# Minibinder variants against a carboxymuconolactone decarboxylase-like protein

The target was a bacterial carboxymuconolactone decarboxylase-like domain-containing protein.

Target sequence: MAAERLNINEIDPQAFQPMYAMEKYIHGGTLGEDLLALVKIRASQINGCAYCLDMHGREAREAGVDNRRLDVLAGWREATALFSPRELAALALTEAVTMISAGGVPDDVWNDAAAQFPGTEMPLLLMAISAINVWNRLAVTTHQTLPNMPAAV

Starting binder sequence: GLIELYDFLYEHFGEFVSEIEEKLEKGEPLSPFDKWFARRIEYAFLLPKGMTFEDFLKEVKRQR

Backbone model:
């Protein structure tokens, strides 16, 4: 396991203030904690962020997301019957935005999301996806330590 | 220890900490953001296993 490269909270805790403001906006909105957890987990799977997966897995279970849906989430395109049309649209958008450099966001992905997330919901969703990608980048880049790691044997 | 962490959190994130403390004192429900913030602190600062942010706040008050 790689050593933590930088402890941002120790060196400059103010660096995270803008992120906490973003999260206040996101979690104060209308998307629901279960949907937010699915979005955050899916982005974290794509970006390989173990720290974020550990945290958001707990959040998802506390929000009532059942273990079977979490178990198959990385393969959601093969299990569409387990997710609502709203969840499917959010997951597709999450993947496209997370992998933005691979070709942007296809029109069909956008149109499905726009149909499911009208008005103020689309800014909330876009900001949620963007924020988790920021957290993923920071945690992976710095090898952020997961809590309660087992002791070496 | 815990008091030093509390002083640090209050210095840098005091608006979030104080809102949670007020709600807990008044018996009011925590918002979704309050819960997110509490979980973030539990993870980011490696609170002792099994200690929630609410437990942390109670223990700080007891030690003072």
């Amino acid at each position: 396991m790689a050593a933590e490269r930088l402890n941002i909270n120790e060196i400059d805790p103010q660096a995270f203030q803008p992120m906490y403001a973003m999260e206040k906006y996101i979690h104060g909105g209308t998307l629901g904690e279960d949907l937010l957890a699915l979005v955050k987990i899916r982005a974290s799977q794509i970006n390989g962020c173990a720290y974020c997966l550990d945290m958001h897995g707990r959040e998802a279970r506390e929000a009532g997301v059942d273990n079977r849906r979490l178990d198959v989430l990385a393969g959601w395109r093969e299990a569409t019957a387990l997710f609502s049309p709203r969840e499917l649209a959010a997951l597709a958008l999450t993947e496209a935005v997370t992998m933005i450099s691979a070709g942007g966001v296809p029109d069909d992905v956008w149109n499905d999301a726009a149909a499911q997330f009208p008005g103020t919901e689309m800014p909330l969703l876009l900001m949620a996806i963007s924020a988790i990608n920021v957290w993923n980048r920071l945690a992976v880049t710095t090898h952020q330590t997961l809590p309660n790691m087992p002791a070496a044997v | 220890g815990l008091i030093e962490l509390y002083d640090f959190l209050y210095e840098h994130f005091g608006e979030f900490v104080s809102e949670i403390e007020e709600k807990l004192e008044k018996g009011e429900p925590l918002s979704p953001f309050d819960k997110w913030f509490a979980r973030r602190i539990e993870y980011a600062f490696l609170l002792p296993k099994g200690m929630t942010f609410e437990d942390f706040l109670k223990e700080v008050k007891r030690q003072r």

All structures and binding outcomes below were predicted by computation, and none was measured in an assay.

## 1. L46P

Relative to the starting design, the first reference, L46P seemed to leave predicted complex formation unaffected. Binder Leu46, in helix 2, had rested against target Pro147, whereas proline made no steady contact, suggesting that this packing contributed little. The mutation was not kept.

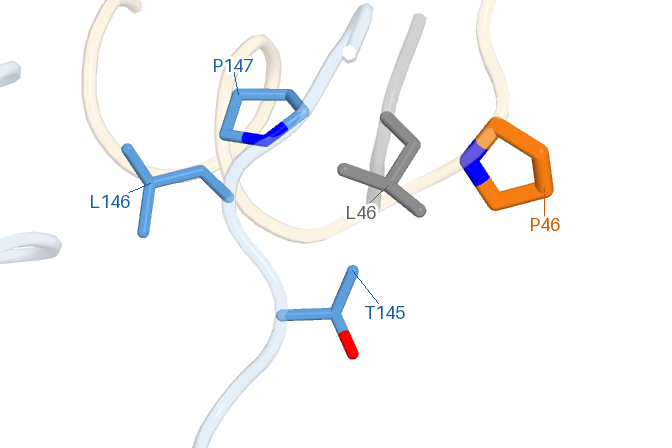
L46P near target Pro147, with the old side chain in gray, the new one in orange and target residues in blue. In every panel, a dashed line is a polar contact in that particular model; only those that persist from model to model count as bonds in the text.

## 2. W36Y

The W36Y variant was predicted to bind better than the reference. In helix 2, tyrosine preserved the tryptophan's packing against target Tyr20, Glu23 and His27 and added hydrogen bonds to Glu23 and Trp135. A ring tipped with a hydroxyl probably suited this partly polar site. The variant became the reference.

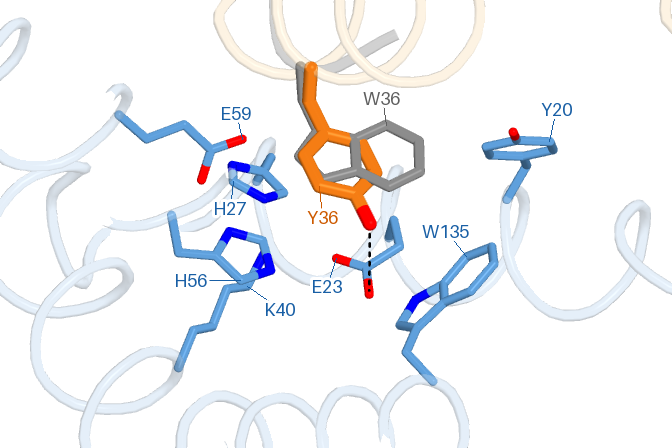
W36Y with target Tyr20, Glu23, His27 and Trp135.

## 3. F16T/R40Y

In the F16T/R40Y variant, the modelled interaction was greatly weakened. In helix 1, threonine lost the phenylalanine's contacts with target Gln17 and Tyr20. Binder Tyr40 still touched target Trp135 and hydrogen-bonded to Asn9, but gave up Tyr20 and Met55. Reduced packing around Tyr20 was a plausible cause, and the reference stood.

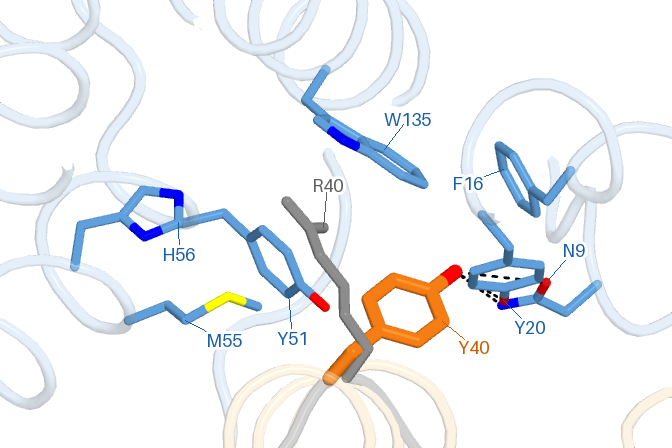
R40Y with target Asn9, Tyr20, Met55 and Trp135.

## 4. Y36L/A44R

After Y36L/A44R, the binder was expected to lose affinity relative to the reference. Leucine retained the packing at position 36 but could not hydrogen-bond to target Glu23 or Trp135. Binder Arg44 gained a hydrogen bond to target Tyr51, while binder Arg40 came near the like-charged target Lys40. Either mutation could have been responsible, and neither was kept.

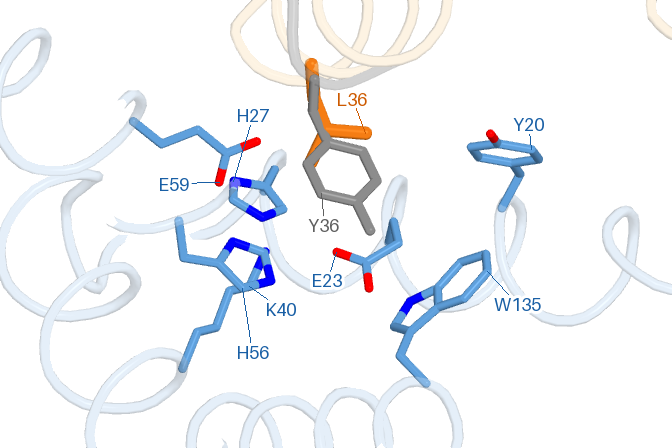
Y36L with target Glu23, His27, Lys40 and Trp135.

## 5. F33P/R39W/I41G

Relative to the reference, F33P/R39W/I41G seemed to strongly disfavor predicted complex formation and was set aside. Binder Phe33 had lain against target Tyr20, Glu23 and Lys24, and binder Arg39 had formed a salt bridge with target Glu62. The variant could not be placed reliably, so its contacts were unknown. Proline and glycine may have destabilized helix 2.

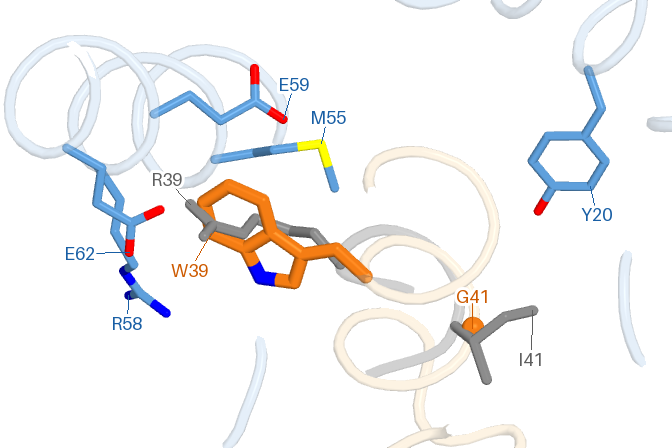
R39W/I41G with target Tyr20, Met55, Arg58 and Glu62.

## 6. P32N/Y36N/R40V

The P32N/Y36N/R40V variant was predicted to bind far worse than the reference and was dropped. Binder Pro32 had touched target Glu33, while binder Tyr36 and Arg40 had both reached target Tyr20 and Trp135. No dependable bound arrangement emerged, although shortening two central side chains plausibly removed important packing.

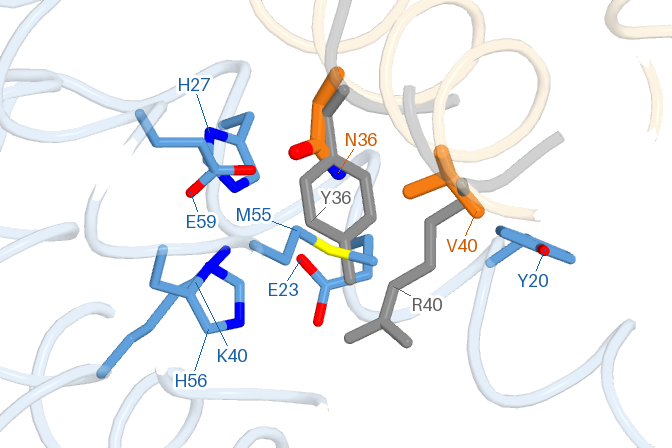
Y36N/R40V with target Tyr20, Glu23, His27 and Met55.

## 7. H12N/F16Y

In the H12N/F16Y variant, the computed interaction was strengthened. In helix 1, Asn12 preserved the histidine's hydrogen bonds to target Gln14 and added a backbone hydrogen bond to Gln17. Binder Tyr16 kept a ring against target Tyr20 but no longer touched Gln17. The contacts did not clearly explain the gain, and both mutations were carried forward.

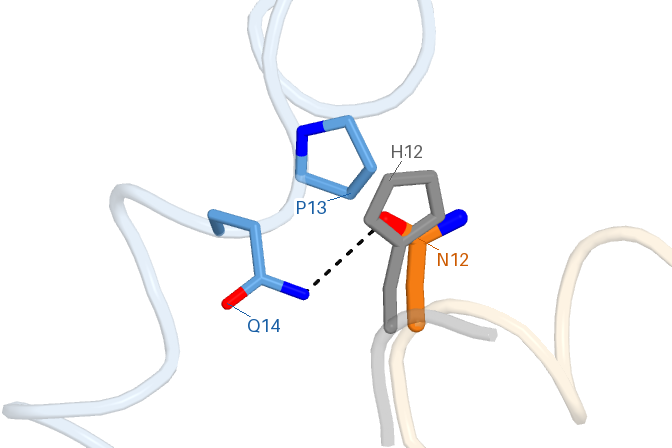
H12N with target Pro13 and Gln14.

## 8. F33I/R39I

After F33I/R39I, the binder showed a large predicted loss of affinity. Binder Ile33 contacted target Lys24, His27 and Gly28, leaving the Tyr20 and Glu23 surface that phenylalanine had covered. Binder Ile39 lacked the salt bridge to target Glu62, and helix 1 lost its hydrogen bonds to target Gln14, suggesting a wider shift. The reference was retained.

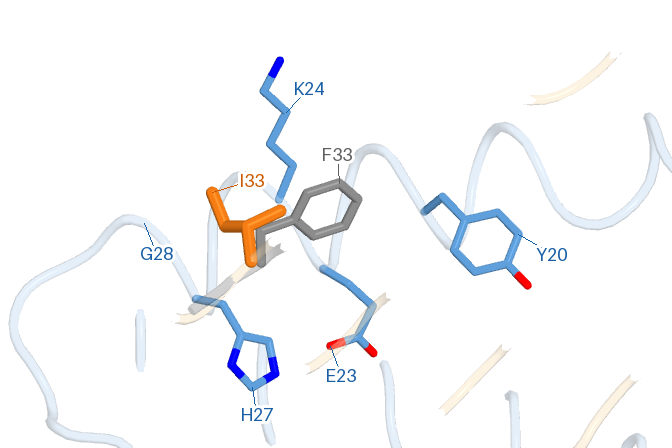
F33I with target Tyr20, Glu23, Lys24, His27 and Gly28.

## 9. F8M/F13H/K49L

Relative to the reference, F8M/F13H/K49L seemed to favor predicted complex formation. Binder Met8 packed against target Pro13, as phenylalanine had. Binder His13 stayed against target Gln17 and Tyr20 and added hydrogen bonds to Gln17 and the Pro13 backbone, while binder Leu49 only grazed target Pro150. No mutation could be credited alone, and all three entered the reference.

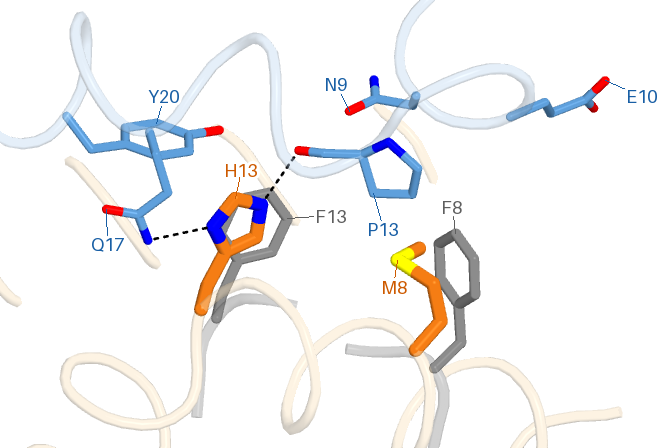
F8M/F13H with target Pro13, Gln17 and Tyr20.

## 10. F37N/Y43F/P48I

The F37N/Y43F/P48I variant was computed to bind far worse than the reference and was discarded. Binder Phe37 had contacted target Tyr20, binder Tyr43 had hydrogen-bonded to target Asp54, and binder Pro48 had touched target Pro147. The variant's placement was uncertain, but losing the ring at 37 or the hydroxyl at 43 may have contributed.

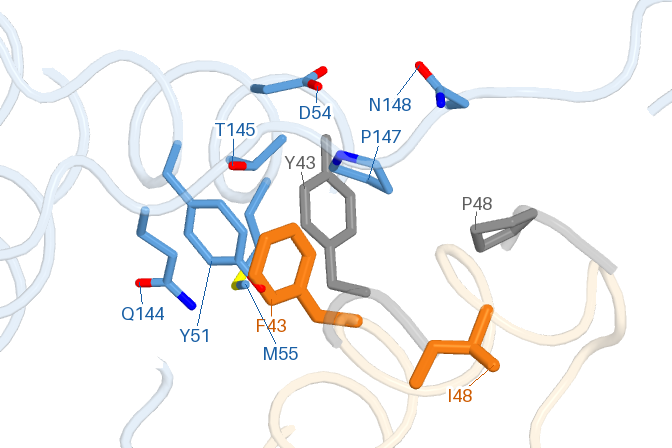
Y43F/P48I laid onto the earlier design's pose, with target Tyr51, Asp54, Met55 and Pro147.

## 11. H13F/L47G/P48S

In the H13F/L47G/P48S variant, the predicted interaction was strengthened. The restored binder Phe13 traded the histidine's hydrogen bonds for packing against target Pro13, implying that those bonds were dispensable. At the end of helix 2, Gly47 and Ser48 gave up contact with target Pro147, while binder Tyr43 gained contact with target Met149. The smaller residues may have accommodated this target loop better. The variant became the reference.

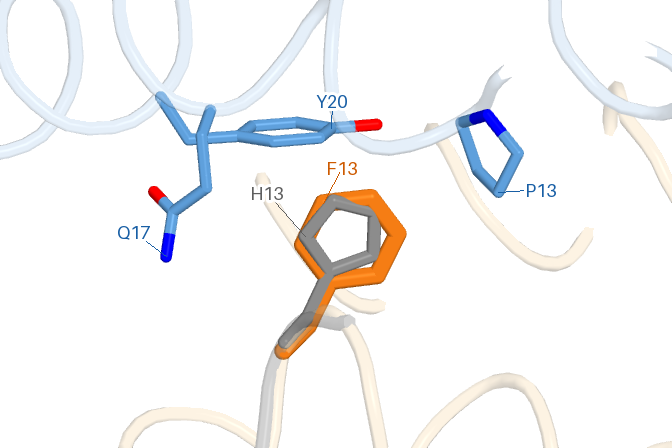
H13F with target Pro13, Gln17 and Tyr20.

## 12. R39E/R40V

After R39E/R40V, the binder was expected to have lower affinity than the reference. Glutamate replaced a salt bridge with likely repulsion from target Glu59 and Glu62. Valine still touched target Tyr20 and Met55 but fell short of Trp135, and binder Tyr36 lost its hydrogen bonds. Both charge and reach may have mattered, and the pair was not kept.

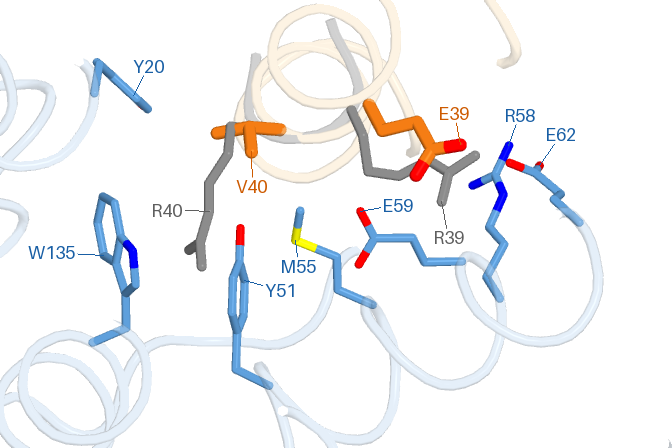
R39E/R40V with target Met55, Glu59, Glu62 and Trp135.

## 13. R39L

Relative to the reference, R39L seemed to leave modelled complex formation about the same. Leucine gave up the salt bridge to target Glu62 but lay against Met55 and Glu59. Nonpolar packing apparently served about as well as the charge pair. Arginine was retained.

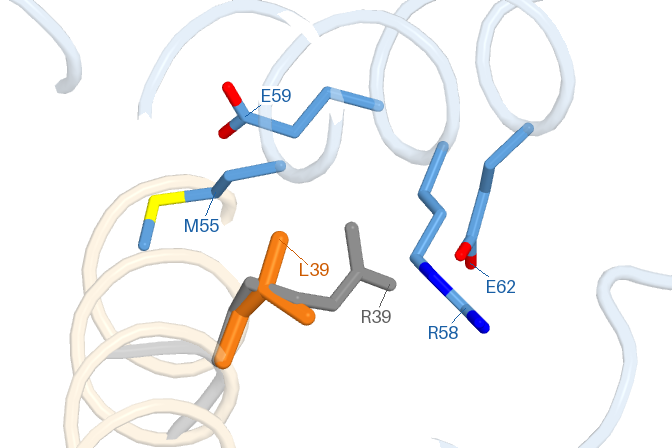
R39L with target Met55, Glu59 and Glu62.

## 14. A44I

The A44I variant was predicted to bind worse than the reference. Alanine had sat against target Asn9, whereas isoleucine only brushed Asn9, Tyr20 and Tyr51. Although hydrogen bonds appeared elsewhere, binder Tyr36 lost those to target Glu23 and Trp135, suggesting that the branched side chain displaced helix 2. Alanine was kept.

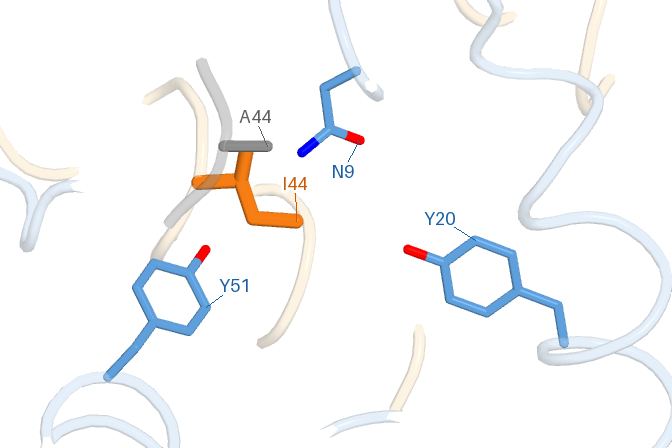
A44I with target Asn9, Tyr20 and Tyr51.

## 15. F33Y/F45N

In the F33Y/F45N variant, the computed interaction was weakened. Binder Tyr33 hydrogen-bonded to the backbone of target Tyr20, but neither it nor binder Tyr36 still packed against that residue. Binder Asn45 lost the phenylalanine's contact with target Asn9. The new bond apparently did not offset the lost packing, and the reference stood.

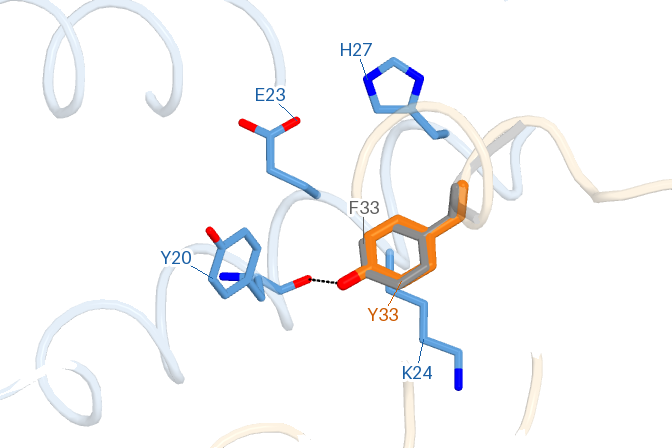
F33Y with target Tyr20, Glu23, Lys24 and His27.

## 16. G47Y/L49K/K58E

After G47Y/L49K/K58E, the binder was expected to roughly match the reference in affinity. Binder Tyr47 packed against target Pro147 and Met149, in a loop that glycine had only skimmed, with no evident net benefit. Binder positions 49 and 58, the latter in helix 3, had no lasting target contact before or after. The mutations were not adopted.

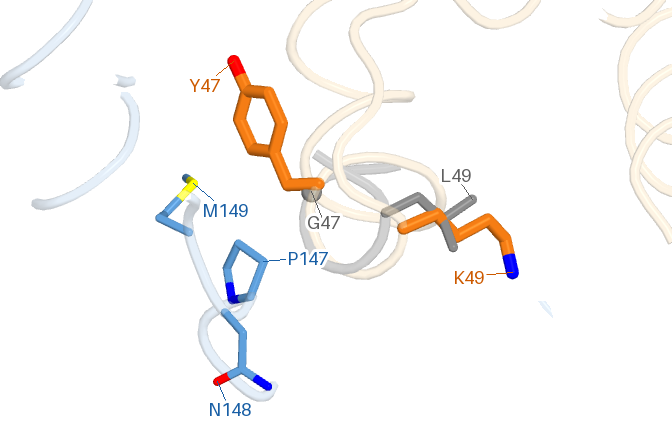
G47Y/L49K with target Pro147, Asn148 and Met149.

## The best design and the target's preferences

The best design came from step 11. It carried F8M/H12N/F16Y/W36Y/L47G/P48S/K49L and was predicted to bind far better than the start, with a confidently modelled interface.

Final binder sequence: GLIELYDMLYENFGEYVSEIEEKLEKGEPLSPFDKYFARRIEYAFLGSLGMTFEDFLKEVKRQR

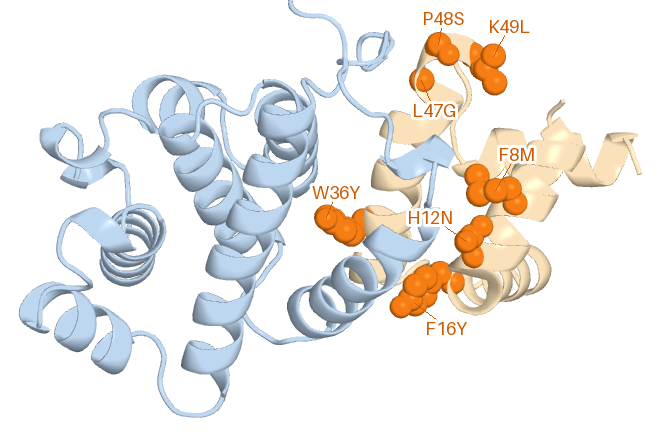
The final complex, with the target in pale blue, the binder in pale orange and side chains that differ from the start as orange spheres.

The predictions favored surrounding target Tyr20 with aromatic rings at binder positions 13, 16, 33, 36 and 37, alongside a long Arg40 that also reached target Met55 and Trp135. The clearest preference was for tyrosine at 36, which combined packing with hydrogen bonds to target Glu23 and Trp135. On the flanks, the best design had a polar Asn12 at target Gln14, Tyr43 at target Asp54, and a small Ala44 and aromatic Phe45 at target Asn9. Binder position 39 accepted arginine or leucine, and extra packing from positions 46 to 48 onto target Pro147 appeared unnecessary.

The predictions disfavored bulk at binder position 44. Judged only from combined mutations, they also argued against removing rings around target Tyr20, replacing binder Phe33 or Arg40, placing an acidic residue beside target Glu59 and Glu62, and introducing proline or glycine into the stretch of helix 2 from 33 to 41.